Mutating a nanobody against a thioredoxin-like protein

Our target is a thioredoxin-like fold domain-containing protein from Gammaproteobacteria.

Target sequence: MKKITVYGSGCAACHKLKKLVENLIKENNVTAEVQYSDNFAEMAKLGILSVPAIAIDGQVKSSGSIPKRDEILKWLI

Starting nanobody, numbered sequentially along the chain: QVQLAETGGGLVQPGGARTLSCAASESIDRFFVIGWYRQAPGKPRELVAEISSGGGTSYGDSLKGRFTISRDNAANTVNLQMNNLAPEDTALYYCNAWLQRDDFFYAYWGQGTQVTVSS

Structure prediction before any mutation:
């Protein structure tokens, strides 16, 4: 089971990424735990300089953008 | 290109006090959140204090109420009052701020100011 964290600050793009991930999980029957974090101290530890960002199993995959659907799926499957 | 500049570092005796100031190239009211982090040699960077645009504050777990963050709109600075300093407070102190641009938020960091508490 993958652990997915979407890092954000309540921004519109941050909500869009969260919804995109949730939809992809549902549509593809992926077994994953999804959380949303606005913890700036955690972001500092991970070297995140822009949000939205997405980390999977503790590894930052993207920041400062909303990745394409296919790219996210590759990380999940 | 937000610029953040820290001042107020230096050598201090145990039990002493010190105020750090972070000056910003933009109005401090533009930042979603602005605050202070510190990093001692060989340790990860940790939150000291932060203040949001709404005035809410948050502090690192281990500070025992000794530190206070505040805004000074007249000087356009965010200040960290540090009291009862101990050798474990020795670190490089960084100002950090998050600013919204369009649909995204971006982090900016100062160069840091060294605080050294003699043992």
């Amino acid at each position: 089971m993958k652990k997915i964290t979407v890092y954000g600050s309540g921004c519109a793009a941050c909500h869009k990424l969260k919804k995109l991930v949730e939809n992809l999980i549902k549509e593809n029957n992926v077994t994953a735990e999804v959380q949303y974090s606005d913890n700036f101290a955690e972001m500092a530890k991970l070297g995140i300089l822009s949000v939205p960002a997405i980390a999977i199993d503790g590894q930052v995959k993207s920041s400062g953008s909303i990745p394409k659907r296919d790219e996210i799926l590759k990380w999940l499957i | 290109q937000v610029q953040l500049a820290e001042t107020g570092g230096g050598l201090v005796q145990p039990g002493g006090a010190r105020t750090l100031s972070c000056a910003a190239s933009e109005s401090i009211d533009r930042f979603f959140v602005i605050g202070w982090y510190r990093q001692a040699p060989g340790k990860p960077r940790e939150l000291v204090a932060e203040i949001s645009s709404g005035g809410g504050t948050s502090y690192g777990d281990s500070l025992k109420g000794r530190f206070t963050i505040s805004r000074d709109n007249a000087a356009n600075t965010v200040n960290l009052q540090m009291n009862n300093l101990a050798p474990e407070d020795t670190a490089l102190y960084y100002c950090n701020a998050w600013l919204q641009r369009d649909d995204f938020f971006y982090a900016y960091w100062g160069q840091g100011t060294q605080v050294t508490v003699s043992s």

Every structure and binding outcome here comes from computational prediction, and none from measurement.

Trial 1. With the starting nanobody as our reference, we put glutamate in place of Asp103, a CDR3 residue that only brushes the target's Cys11, Ala12 and Ala13. Predicted affinity is maintained, and the reference stays. Glutamate rests against Ala13, probably thanks to its extra methylene, but without evident benefit.

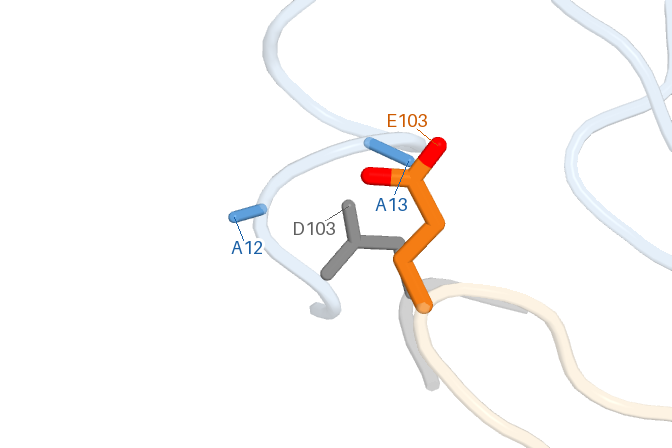
Glutamate (orange) in place of Asp103 (gray), with the target's Ala12 and Ala13 in blue. Throughout, dashed lines are the polar contacts of just the one model drawn; the description keeps to bonds found in a majority of the models.

Trial 2. Now phenylalanine goes in place of Asp103, beside the same three target residues. This variant is expected to fall short of the reference in binding, so we keep aspartate. The ring merely grazes Cys11 and Ala13, which suggests that we have traded a well-solvated charge for a hydrophobic group with nowhere to bury itself.

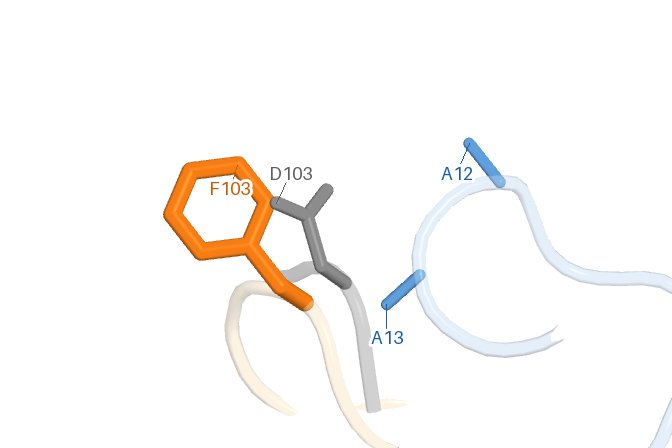
Phenylalanine in place of Asp103, with the target's Ala12 and Ala13.

Trial 3. In CDR1, we try histidine in place of Val33, which lies against the target's Phe40. The mutation enhances predicted affinity, and this design becomes the reference. Histidine keeps the Phe40 contact, while the binder's framework residue Leu47 now meets the target's Ala41. Ring-to-ring packing may help, as may that added framework contact.

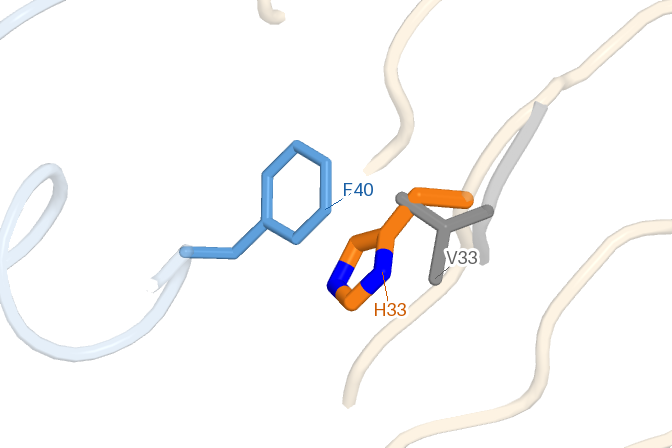
Histidine in place of Val33, with the target's Phe40.

Trial 4. Back in CDR3, we put valine in place of Trp98, which touches the target's Phe40, Met43, Ile48, Leu49, Ser50 and Val51. Computed affinity drops sharply, and tryptophan stays. No reliable bound arrangement emerges, so we have no new contacts to read. Presumably valine is far too small to cover this broad, mostly hydrophobic patch.

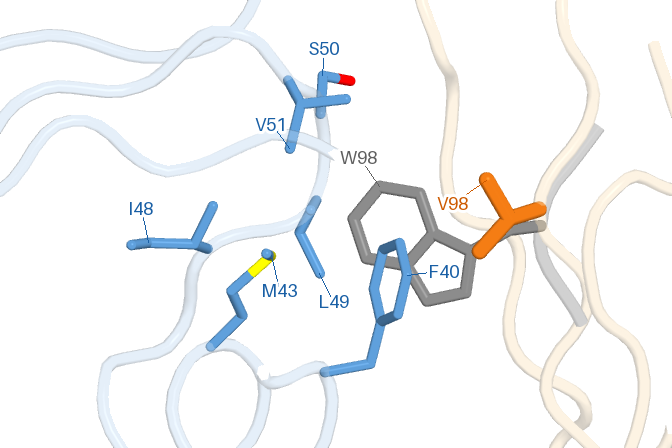
Valine in place of Trp98, with the target's Phe40, Met43 and Ile48 through Val51.

Trial 5. With His33 now in the binder, we again try glutamate in place of Asp103, which skims the target's Cys11 and Ala13. The variant is expected to surpass the reference in binding, and we carry it forward. Glutamate touches those same residues just as lightly, so the contacts do not explain the gain. Compared with trial 1, this suggests that a mutation's value can depend on the surrounding sequence.

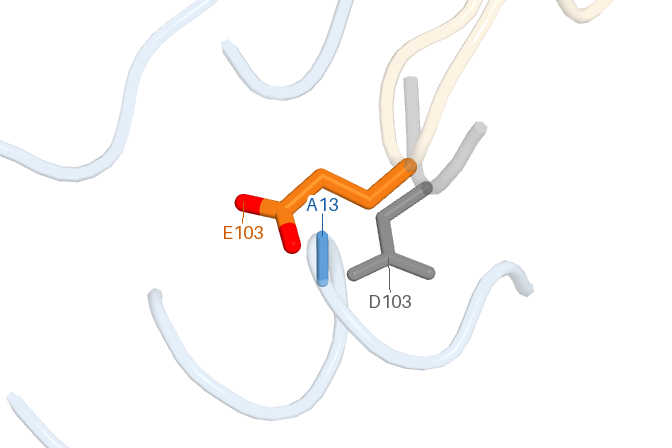
Glutamate in place of Asp103, with the target's Ala13.

Trial 6. Next is leucine in place of Phe105, a CDR3 residue that contacts the target's Cys11 and Val51 and shares a backbone hydrogen bond with Val51. The mutation raises modelled affinity and joins the reference. Leucine preserves these interactions, and the binder's Glu103 gains a contact with the target's Ala12, a backbone hydrogen bond with Ala13 and a salt bridge with Lys16. The smaller hydrophobic side chain may let the loop settle against the start of that target helix.

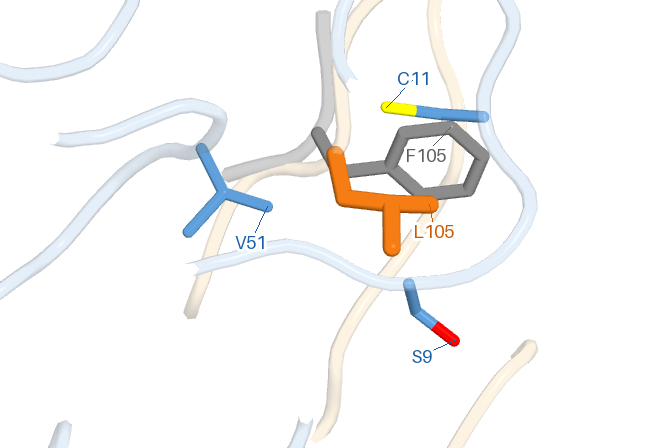
Leucine in place of Phe105, with the target's Ser9, Cys11 and Val51.

Trial 7. We put threonine in place of Glu103, which now engages the target's Ala12, Ala13 and Lys16. Predicted affinity decreases, so glutamate remains. Threonine holds both alanine contacts and the backbone hydrogen bond, but the salt bridge goes, and the binder's Phe32 parts from the target's Phe40. The cost could lie in the lost charge or in the shorter, branched shape; this trial cannot separate them.

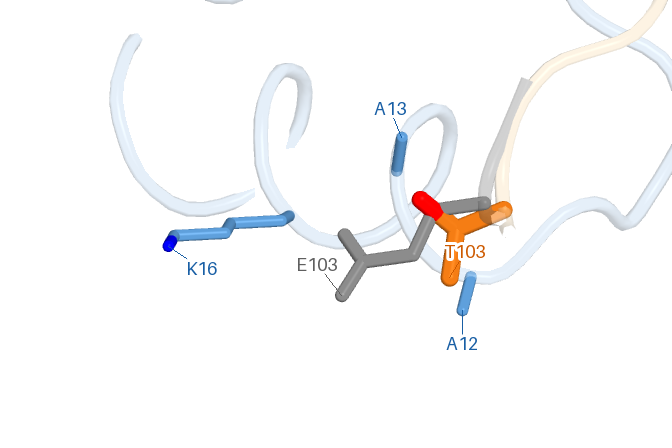
Threonine in place of Glu103, with the target's Ala12, Ala13 and Lys16.

Trial 8. Here we try valine in place of His33, restoring the original neighbour of the target's Phe40. The variant is expected to bind about as well as the reference, which keeps histidine. Valine still meets Phe40, although the binder's Leu47 and Leu105 lose touch with the target's Ala41 and Cys11, respectively. Histidine's earlier advantage does not show here, perhaps because the altered CDR3 makes it less important.

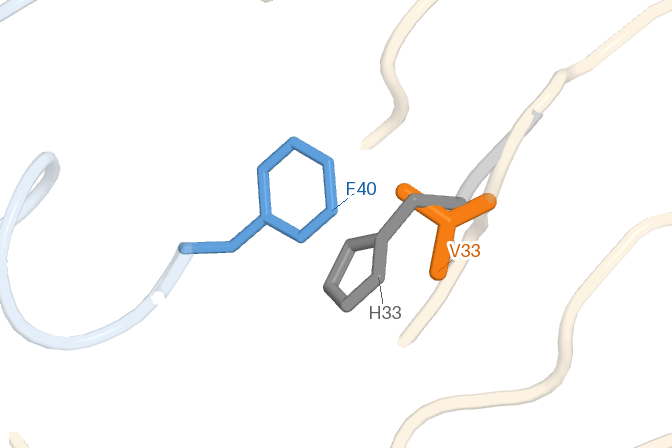
Valine in place of His33, with the target's Phe40.

Trial 9. Further along CDR3, asparagine goes in place of Ala107, which sits against the target's Leu49 and hydrogen bonds with it, backbone to backbone. The mutation greatly reduces predicted affinity, and we discard it. Both local interactions survive, but the binder's Phe32 leaves the target's Ser9, and framework Tyr37 loses its hydrogen bond to the target's Phe40 backbone. A larger, polar group may sit poorly beside leucine and shift the whole binder.

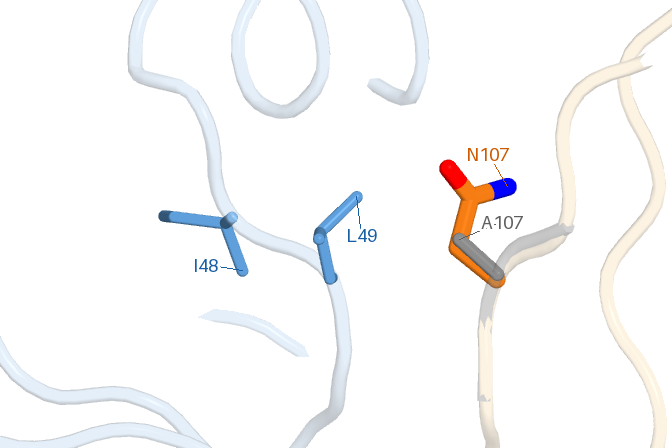
Asparagine in place of Ala107, with the target's Ile48 and Leu49.

Trial 10. In CDR2, we put arginine in place of Glu50, which makes only glancing contact with the target's Phe40. Modelled affinity falls, and the reference is unchanged. Arginine engages Phe40 just as faintly. Elsewhere, the binder's Phe32 loses the target's Ser9, and the binder's Tyr37 loses both its hydrogen bond to Phe40 and its contact with the target's Ala44. The added length or reversed charge may disturb how this face docks.

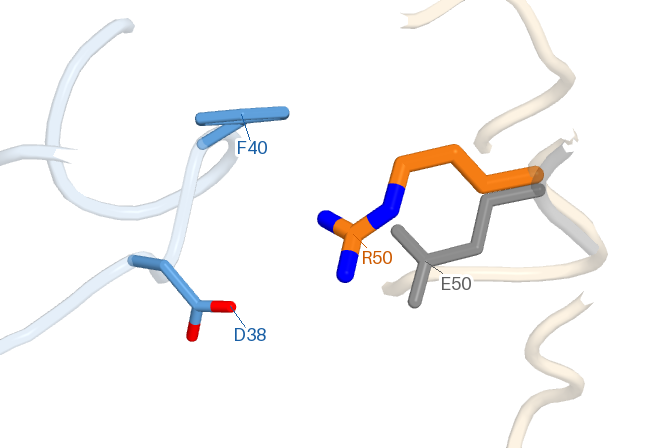
Arginine in place of Glu50, with the old binder overlaid on the new pose and the target's Asp38 and Phe40 drawn.

Trial 11. Now consider asparagine in place of Phe104, the CDR3 ring that lies among the target's Ala13, Pro52, Gly64 and Ser65. This variant is expected to bind less well than the reference, so phenylalanine stays. Asparagine forms a hydrogen bond to the Gly64 backbone but gives up the ring's packing. That polar interaction apparently cannot replace the surface the ring covers.

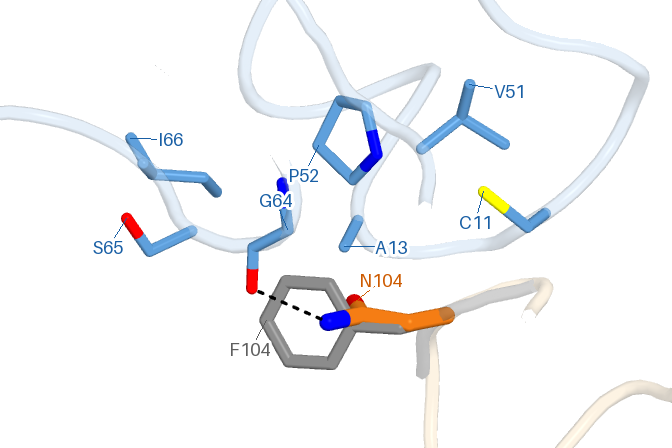
Asparagine in place of Phe104, with target residues including Ala13, Pro52, Gly64 and Ser65.

Trial 12. We put glutamate in place of Trp98, whose indole spans the target's helical Phe40 and Met43 and the loop from Ile48 to Val51. The mutation severely reduces computed affinity and is dropped. As with valine, the complex cannot be placed with confidence. Glutamate lacks the wide aromatic face, and burying its charge here would probably be costly.

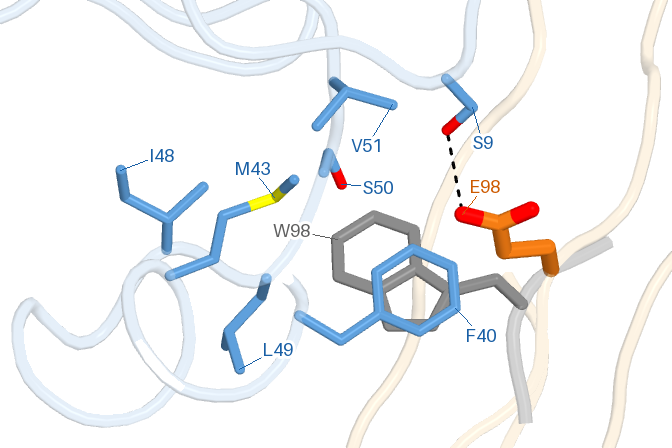
Glutamate in place of Trp98, with the target's Ser9, Phe40, Met43 and Ile48 through Val51.

Trial 13. Next comes tryptophan in place of Phe104, again against the target's Ala13, Pro52, Gly64 and Ser65. Predicted affinity declines, and we retain phenylalanine. Tryptophan keeps all but the Ser65 contact and adds a hydrogen bond to the Gly64 backbone. However, the target's Phe40 loses its contact with the binder's Phe32 and its hydrogen bond from Tyr37. Accommodating the larger ring may pull other parts of the interface out of position.

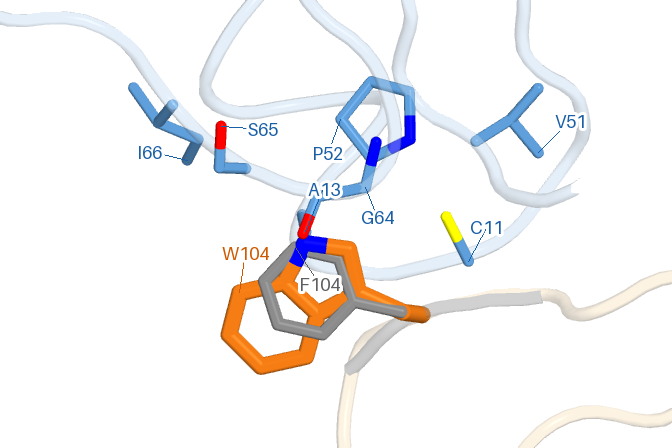
Tryptophan in place of Phe104, with target residues including Ala13, Pro52, Gly64 and Ser65.

Trial 14. We try tyrosine in place of Leu105, which touches the target's Cys11 and Val51 and pairs with the Val51 backbone. The variant is expected to trail the reference in binding, so leucine stays. Tyrosine retains those interactions and also reaches the target's Ser9, but the binder's Glu103 loses everything it gains in trial 6. Phenylalanine and tyrosine thus tell the same story: a ring here seems to hold the neighbouring loop residue back from the helix.

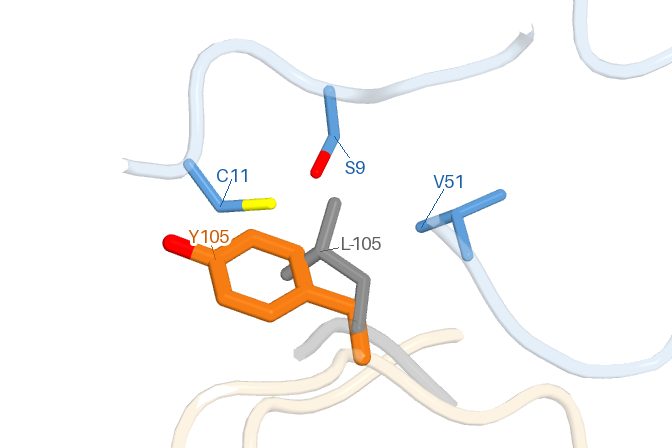
Tyrosine in place of Leu105, with the target's Ser9, Cys11 and Val51.

Trial 15. Glutamine goes in place of Glu103, which lies against the target's Ala12 and Ala13 and forms the salt bridge with Lys16. The mutation is neutral for predicted affinity, and the reference keeps glutamate. Glutamine preserves the alanine contacts and the backbone hydrogen bond to Ala13, without the salt bridge. The binder also loses its Phe32 contacts and the bond from Tyr37 to the target's Phe40. Set beside threonine, this suggests that a long polar side chain matters more than charge.

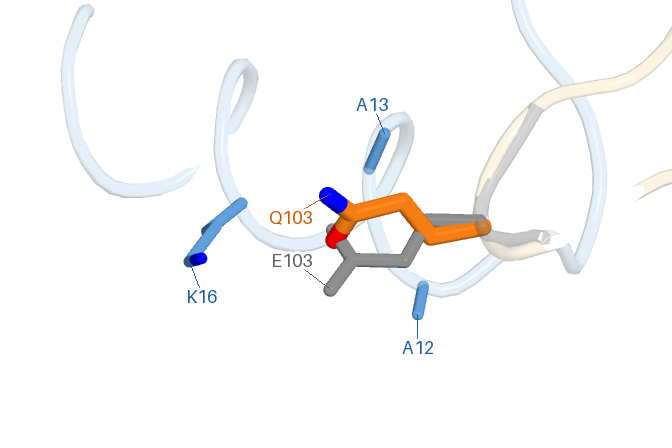
Glutamine in place of Glu103, with the target's Ala12, Ala13 and Lys16.

Trial 16. On the current reference, we revisit valine in place of Trp98, which still covers the target's Phe40, Met43 and Ile48 through Val51. Modelled affinity again falls steeply, and we keep tryptophan. Once more there is no dependable structure for the complex. The mutations adopted since trial 4 apparently cannot compensate for removing this large ring.

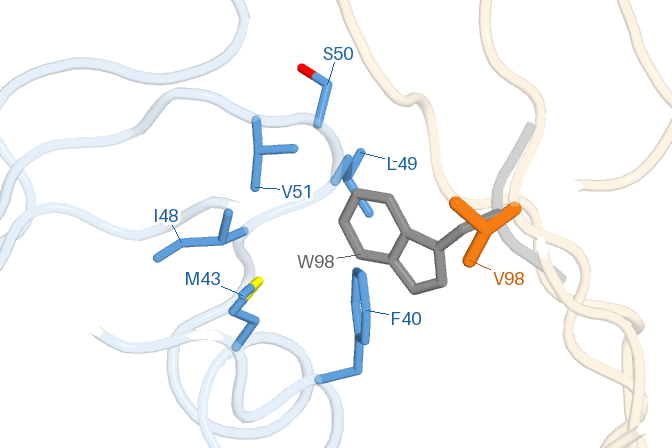
Valine in place of Trp98, with the target's Phe40, Met43 and Ile48 through Val51.

Trial 17. In CDR1, we put proline in place of Phe32, which leans on the target's Ser9 and Phe40. The variant is expected to match the reference in binding and is not adopted. Proline makes no lasting contact with the target, and the binder's Tyr37 loses its bond to Phe40. Meanwhile, the binder's Leu105 trades the target's Cys11 for Phe40. That exchange may compensate, or Phe32 may simply contribute little.

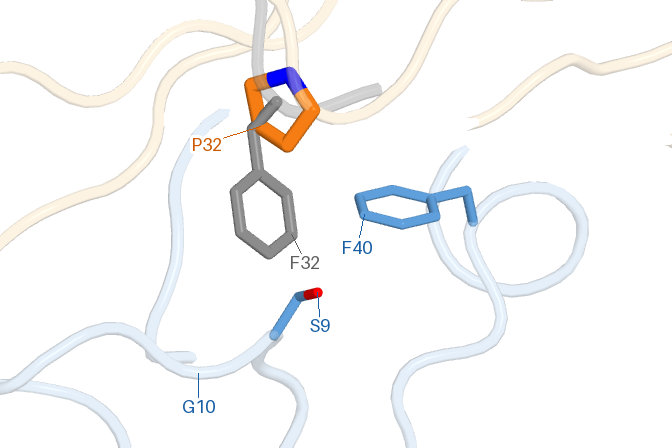
Proline in place of Phe32, with the target's Ser9, Gly10 and Phe40.

Trial 18. We try lysine in place of Phe104, the ring beside the target's Ala13, Pro52, Gly64 and Ser65. The mutation lowers computed affinity and is set aside. Lysine engages only Gly64, through packing and a hydrogen bond to its backbone. The binder's Glu103 no longer rests on Ala13, and its Leu105 swaps the target's Cys11 for Phe40. A flexible, charged chain is probably a poor substitute for a flat hydrophobic ring.

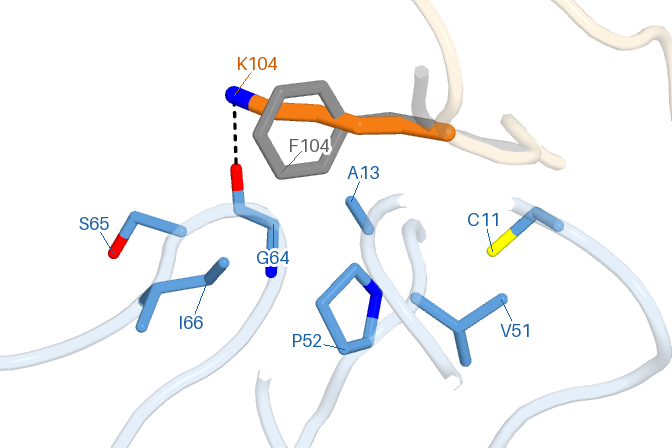
Lysine in place of Phe104, with target residues including Ala13, Pro52, Gly64 and Ser65.

Trial 19. We put tryptophan in place of His33, which contacts the target's Phe40. Predicted affinity decreases greatly, so histidine remains. Tryptophan still touches Phe40, but the binder's Phe32 separates from the target's Ser9 and Phe40, and the bond from the binder's Tyr37 to Phe40 disappears. Those same losses are tolerated in trial 15, so they alone cannot explain the drop. Crowding is plausible, since the smaller valine and histidine both fit.

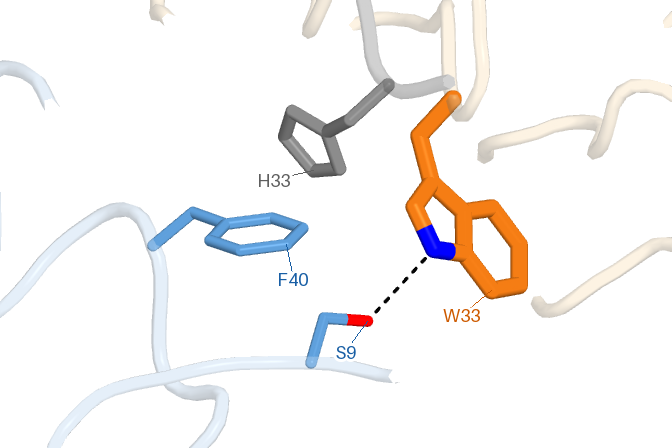
Tryptophan in place of His33, with the target's Ser9 and Phe40.

The best design overall is the reference from trial 6, with histidine in place of Val33, glutamate in place of Asp103 and leucine in place of Phe105. It is predicted to bind far better than the starting nanobody, and its interface is modelled with confidence.

Final sequence: QVQLAETGGGLVQPGGARTLSCAASESIDRFFHIGWYRQAPGKPRELVAEISSGGGTSYGDSLKGRFTISRDNAANTVNLQMNNLAPEDTALYYCNAWLQRDEFLYAYWGQGTQVTVSS

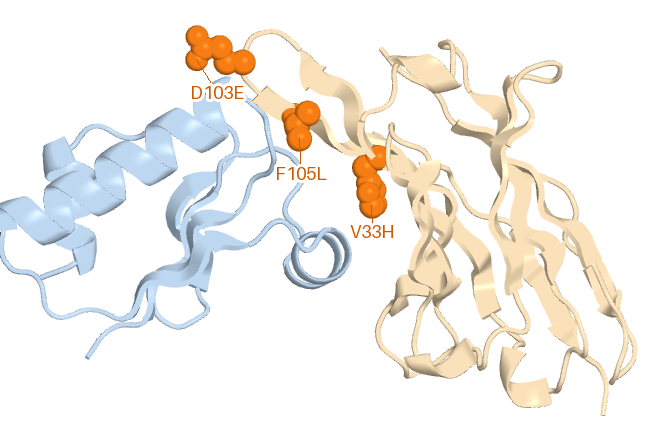
The whole final complex, with the target pale blue, the binder pale orange and the side chains that differ from the start as orange spheres.

So what does this target want from a binder? Above all, the predictions favor tryptophan at binder position 98, covering the target's hydrophobic patch around Phe40, Met43 and Val51. They favor phenylalanine at 104, against the target's Ala13, Pro52, Gly64 and Ser65. Leucine at 105 and a small alanine at 107 suit the stretch that pairs with the target's backbone at Val51 and Leu49. At 103, they favor a long polar side chain, glutamate or glutamine, beside the helix that begins at the target's Ala12.

Outside CDR3, the predictions favor a modest side chain at binder position 33, where histidine and valine do about equally well in the final background. The framework's Tyr37, Leu47 and Trp109 meet the target's helix between Phe40 and Ala44, though no trial tests them directly, while the binder's Phe32 appears replaceable.

The changes to avoid, on these predictions, are valine or glutamate at 98, phenylalanine or threonine at 103, a polar, charged or larger residue at 104, an aromatic ring at 105, asparagine at 107, tryptophan at 33 and arginine at 50. An added local contact is often not enough: the predictions favor side chains that fill their own site while letting their neighbours sit well.